The starting design is a 64-residue helical minibinder set against a DksA/TraR C4-type zinc finger protein from the Parcubacteria group.

Target sequence: MTPEQLEQFKKILAEEKSRIEKELSEIGQKNPKIEGNFNVRFPQYGQGKDENAQEVTEFEKNKALEASLEKRLNEIIETLKKIEKDGYGICQNCSSEIEKPRLKAMPTAALCSSCAKKI

Starting binder: QFIEELKEEIKAFAREQLRAGKELTVFSIGEEYAKLYPDLSAAIIRLVNDEAFIQEYYEIMIEQ

Co-folded model of the target and the binder:
């Protein structure tokens, strides 16, 4: 991988990180002690039992969304660390080089396409 | 069935972007598509984080 390609991936990852952090801030609050960790706000509607059921459903939807975004954010953080430490682009399962098109599709990929299909 | 239709629509959108010379990540494709259909944003975000869909997107990237 050329230094130019590596820098391109760093830029893409930094931009994705910023966008994910913005999305997470809209549904929760950043944990000031743990990077990449957020707490989802519980939505508040009326005090009735039926309104509480709606609030629980929306809260669970936002928790699932938050979990997906937080997982993605943490993958970006770990990938940026690999770029700095000379481990980027190596499959964690078989130690083969990860296919360049897979890295272009998903710069945080930790597994080659063959190993990713096994899970 | 709604998720399968969404998958096919996002894949069609991705092929259009590739024909236009844009090599976007799976997440960036999801973000661009969510701009067109904001009410689907949560479903799109979940989908682009699903490993099965990411593999399908990778296959689109190598079809060229």

The binder's second helix and the loop before it lie by target Glu16, Arg19 and Arg72. Its third helix covers target Leu65 and Leu69, and its fourth follows the target from Pro101 to Lys117. All structures and outcomes here come from computation, with nothing measured in a lab. Each trial mutates the parent, the best binder so far.

Problem: Binder Phe27 rests on target Arg72, and Tyr57 on target Ala105. What does Phe27Glu/Tyr57Leu do?

Solution: The pair ranks worse, and the model cannot place it reliably. Losing aromatic surface may be the cost, but neither mutation can be singled out.

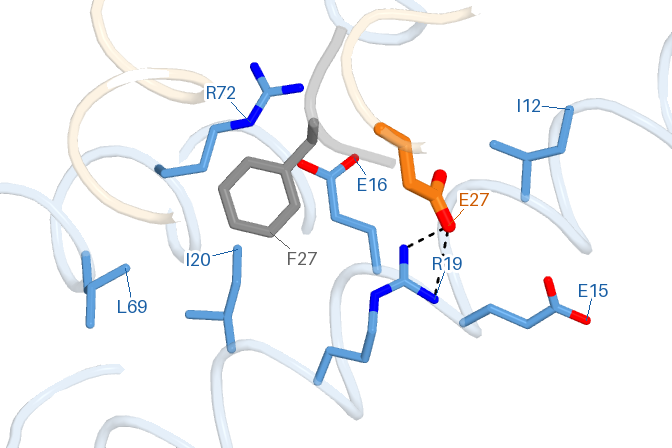
Phe27Glu near target Glu16, Ile20, Leu69 and Arg72, with the old side chain gray, the new one orange and target residues blue. Here and below, any dashes link polar atoms that lie close in one sampled model; the text goes by what most predictions agree on, which may be fewer bonds.

Problem: Binder Ala42 grazes target Leu65, while Glu51 forms a salt bridge with target Arg102. How does Ala42Val/Glu51Leu fare?

Solution: Predicted binding is weaker, with no dependable pose. Leucine cannot pair with arginine's charge, which may contribute.

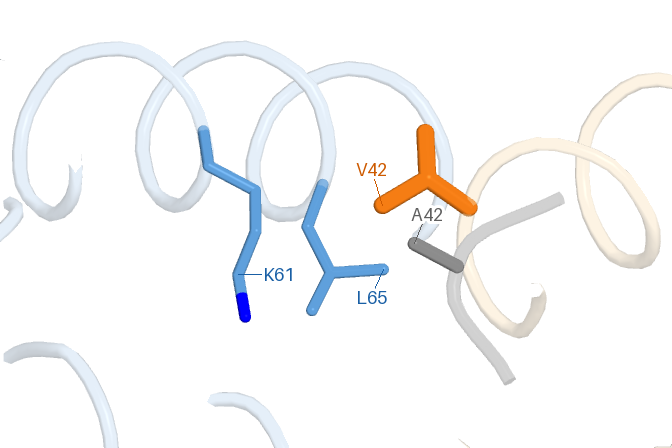
Ala42Val beside target Lys61 and Leu65.

Problem: Binder Thr25 hydrogen-bonds to target Glu16 and touches Pro107, while binder Glu31 leans on and pairs with target Arg19. What follows from Thr25Lys/Glu31Asp?

Solution: The predicted effect is negative, and the placement is uncertain. Lysine may fit the loop poorly, or the shorter aspartate may struggle to reach the arginine.

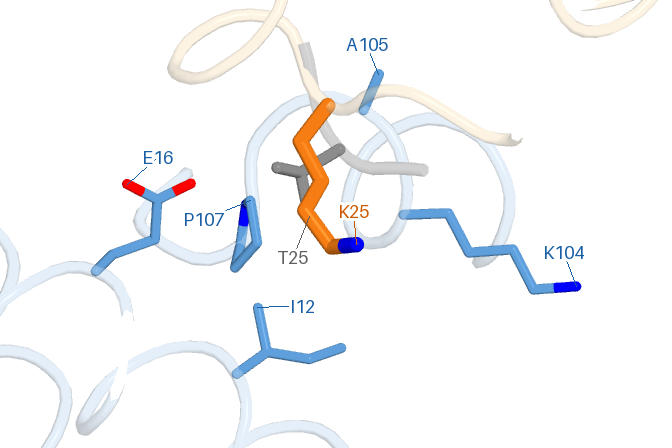
Thr25Lys with target Ile12, Glu16 and Pro107.

Problem: Binder Ala42 skims target Leu65, and Ile54 sits against target Met106. What about Ala42Gln/Ile54Thr?

Solution: The ranking hardly moves, so the parent stays. The binder shifts: Gln42 hydrogen-bonds to target Glu26, and Thr54 to target Arg72 while still touching Met106. Binder Ile45 leaves target Leu65 and Leu69, so gains and losses may cancel.

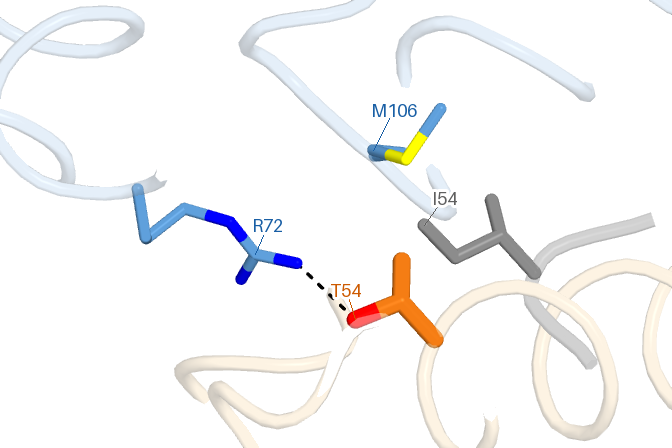
Ile54Thr between target Arg72 and Met106.

Problem: Binder Ser28 only brushes target Glu16 and Arg19. What happens with Ser28Arg?

Solution: Predicted binding is far stronger, and this becomes the parent. Arg28 sits near the like charge of target Arg19, which does not explain the gain. Elsewhere, binder Phe27 reaches target Leu69, Ala42 settles on target Leu65, and Asn49 hydrogen-bonds to the backbone of target Ser68. The benefit may come from better overall seating.

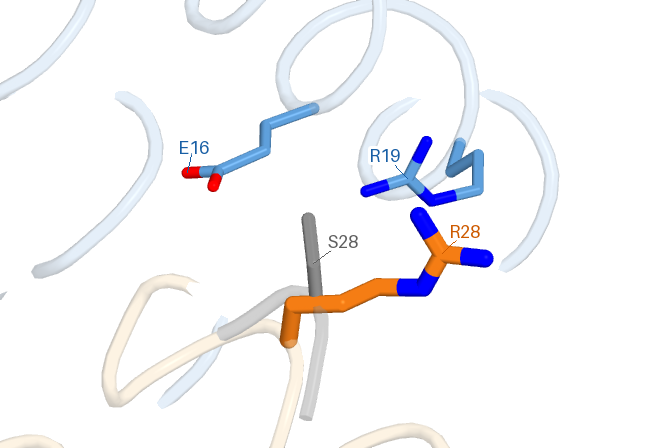
Ser28Arg beside target Glu16 and Arg19.

Problem: Binder Ala42 now rests on target Leu65, and Arg46 lightly touches target Ser68. What does Ala42Met/Arg46Asn bring?

Solution: The design is far less likely to bind, by the model. Met42 meets target Ala64 and Leu65, while Asn46 finds no lasting partner. Binder Ile45 loses target Leu65, and Phe27 loses target Ile20 and Leu69, suggesting that the pair disturbs the hydrophobic fit.

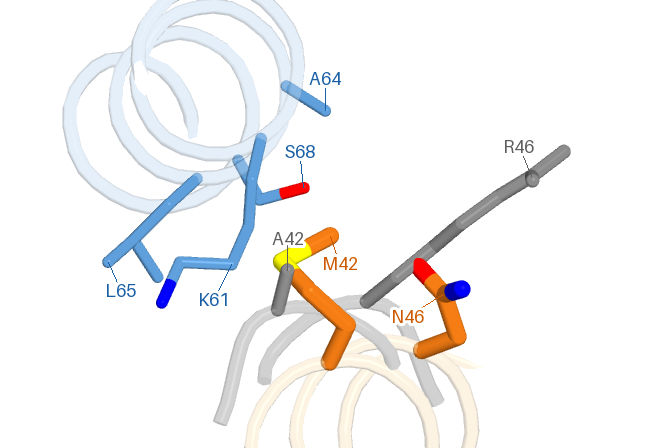
Ala42Met/Arg46Asn facing target Ala64, Leu65 and Ser68.

Problem: Binder Glu51 pairs with target Arg102, and Glu59 grazes target Lys117. How does Glu51Gln/Glu59Asp compare?

Solution: It ranks far worse, and no reliable pose emerges. Glutamine keeps glutamate's size without its charge, so the lost salt bridge is a reasonable suspect, though Glu59Asp may share the blame.

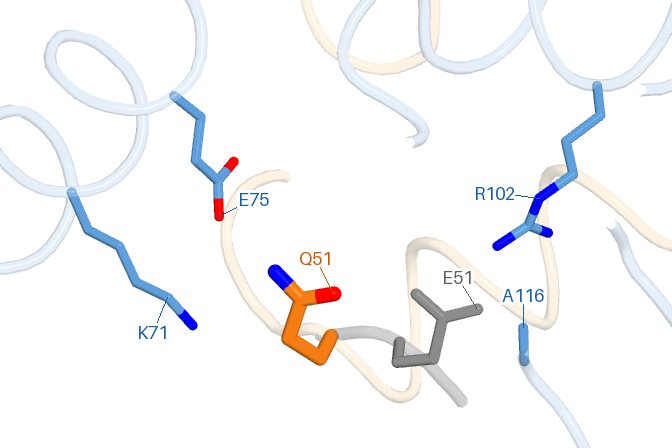
Glu51Gln near target Arg102 and Ala116.

Problem: Binder Phe27 nestles among target Glu16, Ile20, Leu69 and Arg72, while Gln55 lies along target Lys117. What comes of Phe27Asn/Gln55Arg?

Solution: Predicted binding is much weaker. Asn27 hydrogen-bonds to target Glu16 and Arg72 but gives up Ile20 and Leu69, and Arg55 stays against target Lys117. The new bonds may not repay the ring's lost packing, and adjacent positive charges could add a penalty.

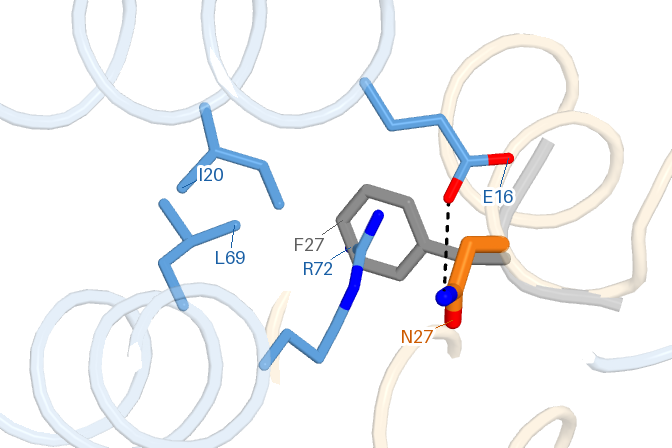
Phe27Asn among target Glu16, Ile20, Leu69 and Arg72.

Problem: Binder Ser41 just reaches target Leu65, and Asn49 hydrogen-bonds with target Ser68 and Lys71. What is the effect of Ser41Lys/Asn49Gln?

Solution: The predicted effect is positive, and both mutations carry forward. Lys41 lies against target Leu65 and forms a salt bridge with target Glu23. Gln49 keeps the bond to the Ser68 backbone but drops the other. Lysine's long carbon chain and charged tip plausibly suit a leucine beside an acid, although it is not tested alone.

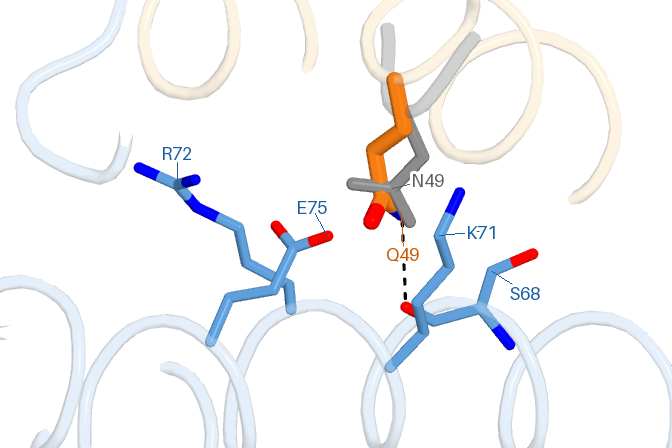
Asn49Gln near target Ser68, Lys71 and Arg72.

Problem: Binder Val26 touches target Met106 and shares a backbone hydrogen bond with target Ala105, while Tyr58 covers target Pro101 and Arg102. Where does Val26Ala/Tyr58Met land?

Solution: It ranks better and becomes the parent. Ala26 keeps the backbone bond, and Met58 stays on target Arg102. Both lose some packing, so their own contacts don't explain the gain. Smaller side chains may ease the fit, as binder Phe27 regains target Leu69, which it lost in the previous trial.

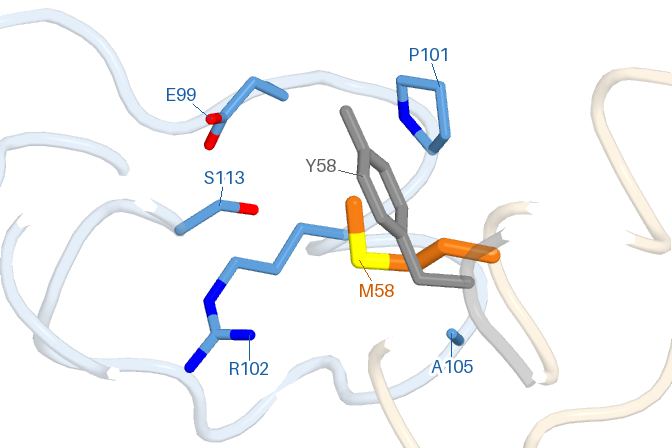
Tyr58Met beside target Pro101 and Arg102.

Problem: Binder Ala42 sits on target Leu65, and Tyr57 on target Ala105. What does Ala42Glu/Tyr57Leu change?

Solution: By the model, this design is less likely to bind. Glu42 touches target Ala64 and Leu65, while Leu57 has no stable contact. Leucine may be too short to replace tyrosine, or the acid may dislike its nonpolar neighbors.

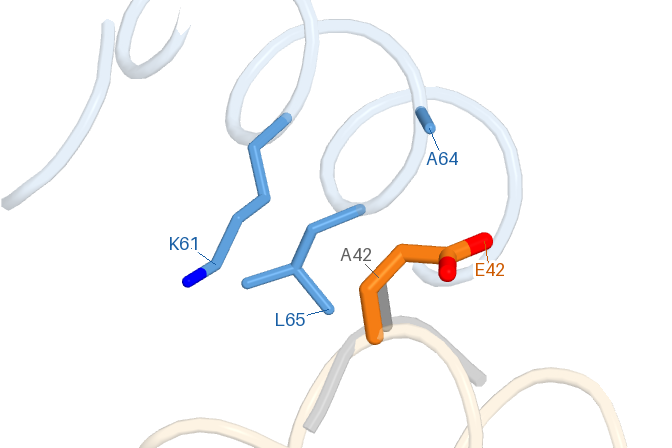
Ala42Glu with target Lys61, Ala64 and Leu65.

Problem: Binder Phe27 contacts target Glu16, Ile20, Leu69 and Arg72, and Ile62 meets target Pro101. How does Phe27His/Ile62Val do?

Solution: Predicted binding is essentially unchanged, and the parent stays. His27 keeps those partners except Leu69, and Val62 still reaches the proline. Alongside the glutamate and asparagine variants, this suggests that position 27 suits a flat ring.

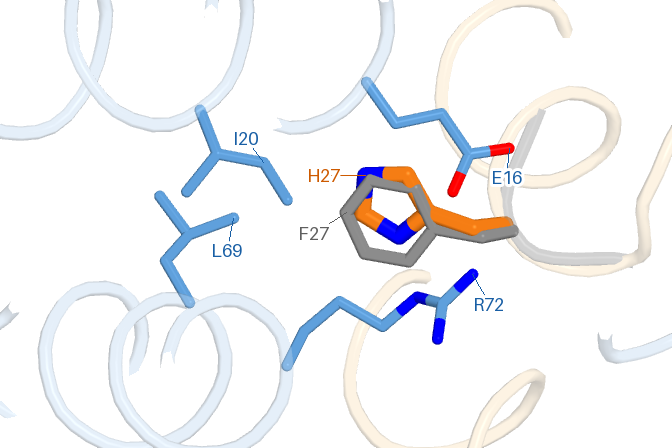
Phe27His among target Glu16, Ile20, Leu69 and Arg72.

Problem: Binder Glu31 pairs with target Arg19, and Met61 lies across target Lys104 and Ala105. What results from Glu31Tyr/Met61Asn?

Solution: The design ranks worse. Tyr31 leans on target Arg19 and hydrogen-bonds to target Glu23, while Asn61 only skims target Ala105. These contacts apparently fail to replace a salt bridge and methionine's packing.

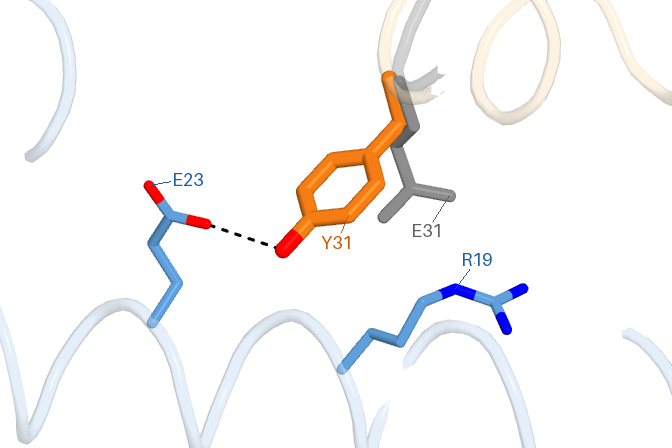
Glu31Tyr next to target Arg19 and Glu23.

Problem: Binder Arg46 makes glancing contact with target Ser68. What does Arg46Met do?

Solution: The predicted effect is neutral, and Arg46 is kept. Methionine touches the serine just as lightly, so the charge here seems dispensable.

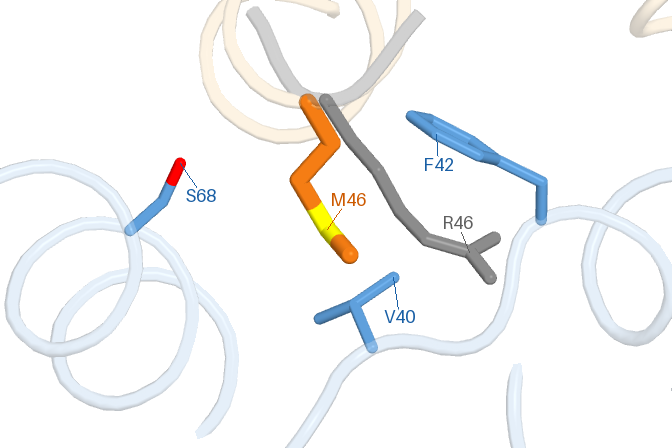
Arg46Met near target Val40, Phe42 and Ser68.

Problem: Binder Glu23 forms a salt bridge with target Lys104, and Ile54 rests on target Met106. What about Glu23Asp/Ile54Glu?

Solution: Predicted binding is weaker. Asp23 holds no steady contact, probably because it is too short. Glu54 still meets target Met106, but puts a charge against a nonpolar side chain.

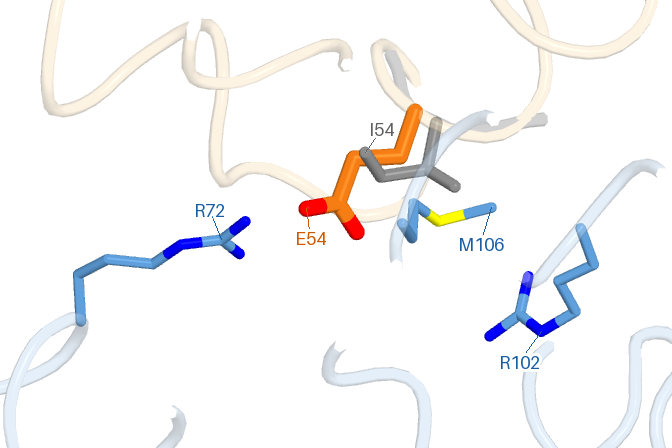
Ile54Glu with target Arg72, Arg102 and Met106.

Problem: Binder Glu23 pairs with target Lys104, and Thr25 touches target Pro107. How does Glu23Arg/Thr25Leu turn out?

Solution: It ranks far worse. Leu25 keeps target Pro107 and adds Ile12, but Arg23 has no lasting partner. Reversing the charge opposite a lysine is a plausible cause, though the leucine may contribute.

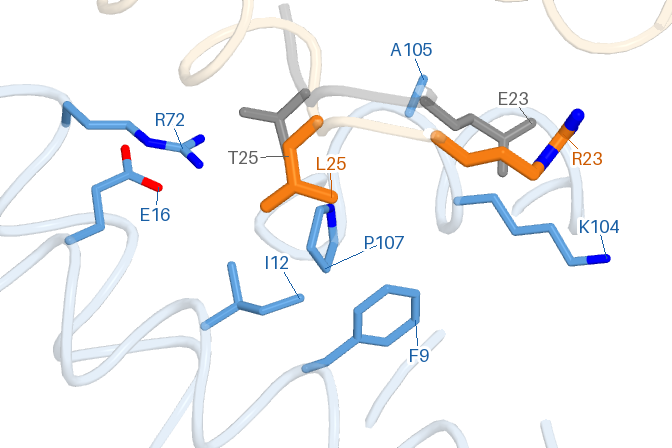
Glu23Arg/Thr25Leu near target Ile12, Lys104 and Pro107.

The best design overall carries Val26Ala/Ser28Arg/Ser41Lys/Asn49Gln/Tyr58Met. It ranks far better than the start, and its interface is confidently predicted.

Final binder: QFIEELKEEIKAFAREQLRAGKELTAFRIGEEYAKLYPDLKAAIIRLVQDEAFIQEYMEIMIEQ

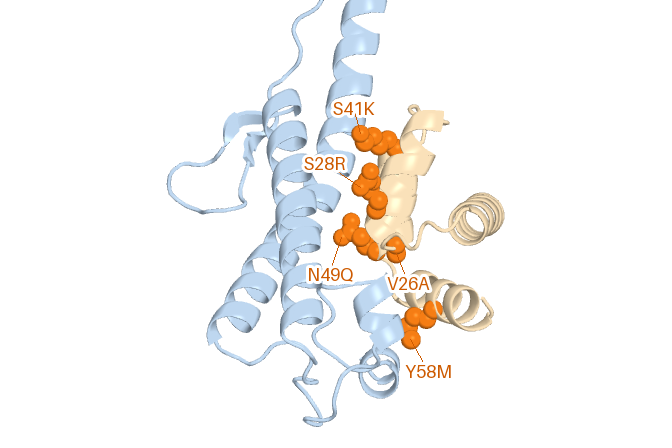
The final complex, with the target pale blue, the binder pale orange and side chains that differ from the start as orange spheres.

For this target, the predictions favor glutamates at binder positions 23, 31 and 51, facing target Lys104, Arg19 and Arg102, and a lysine at 41 reaching target Glu23. They also favor Arg28, the only mutation shown to help by itself, though its mechanism is unclear.

Around those charges, the preferred packing uses a ring at binder 27 near target Ile20 and Arg72, Ala42 and Ile45 on target Leu65, and Tyr57, Met58 and Met61 along target Arg102 to Ala105. Binder Ala26 and Gln49 hydrogen-bond to the target's backbone, while positions 46 and 62 appear to have some latitude.

Most of this evidence comes from paired mutations. With that caution, the predictions argue against shortening, neutralizing or reversing those glutamates, removing the ring at 27, or shrinking 57 and 61. Larger side chains at 42 bring no predicted gain in any pairing tried.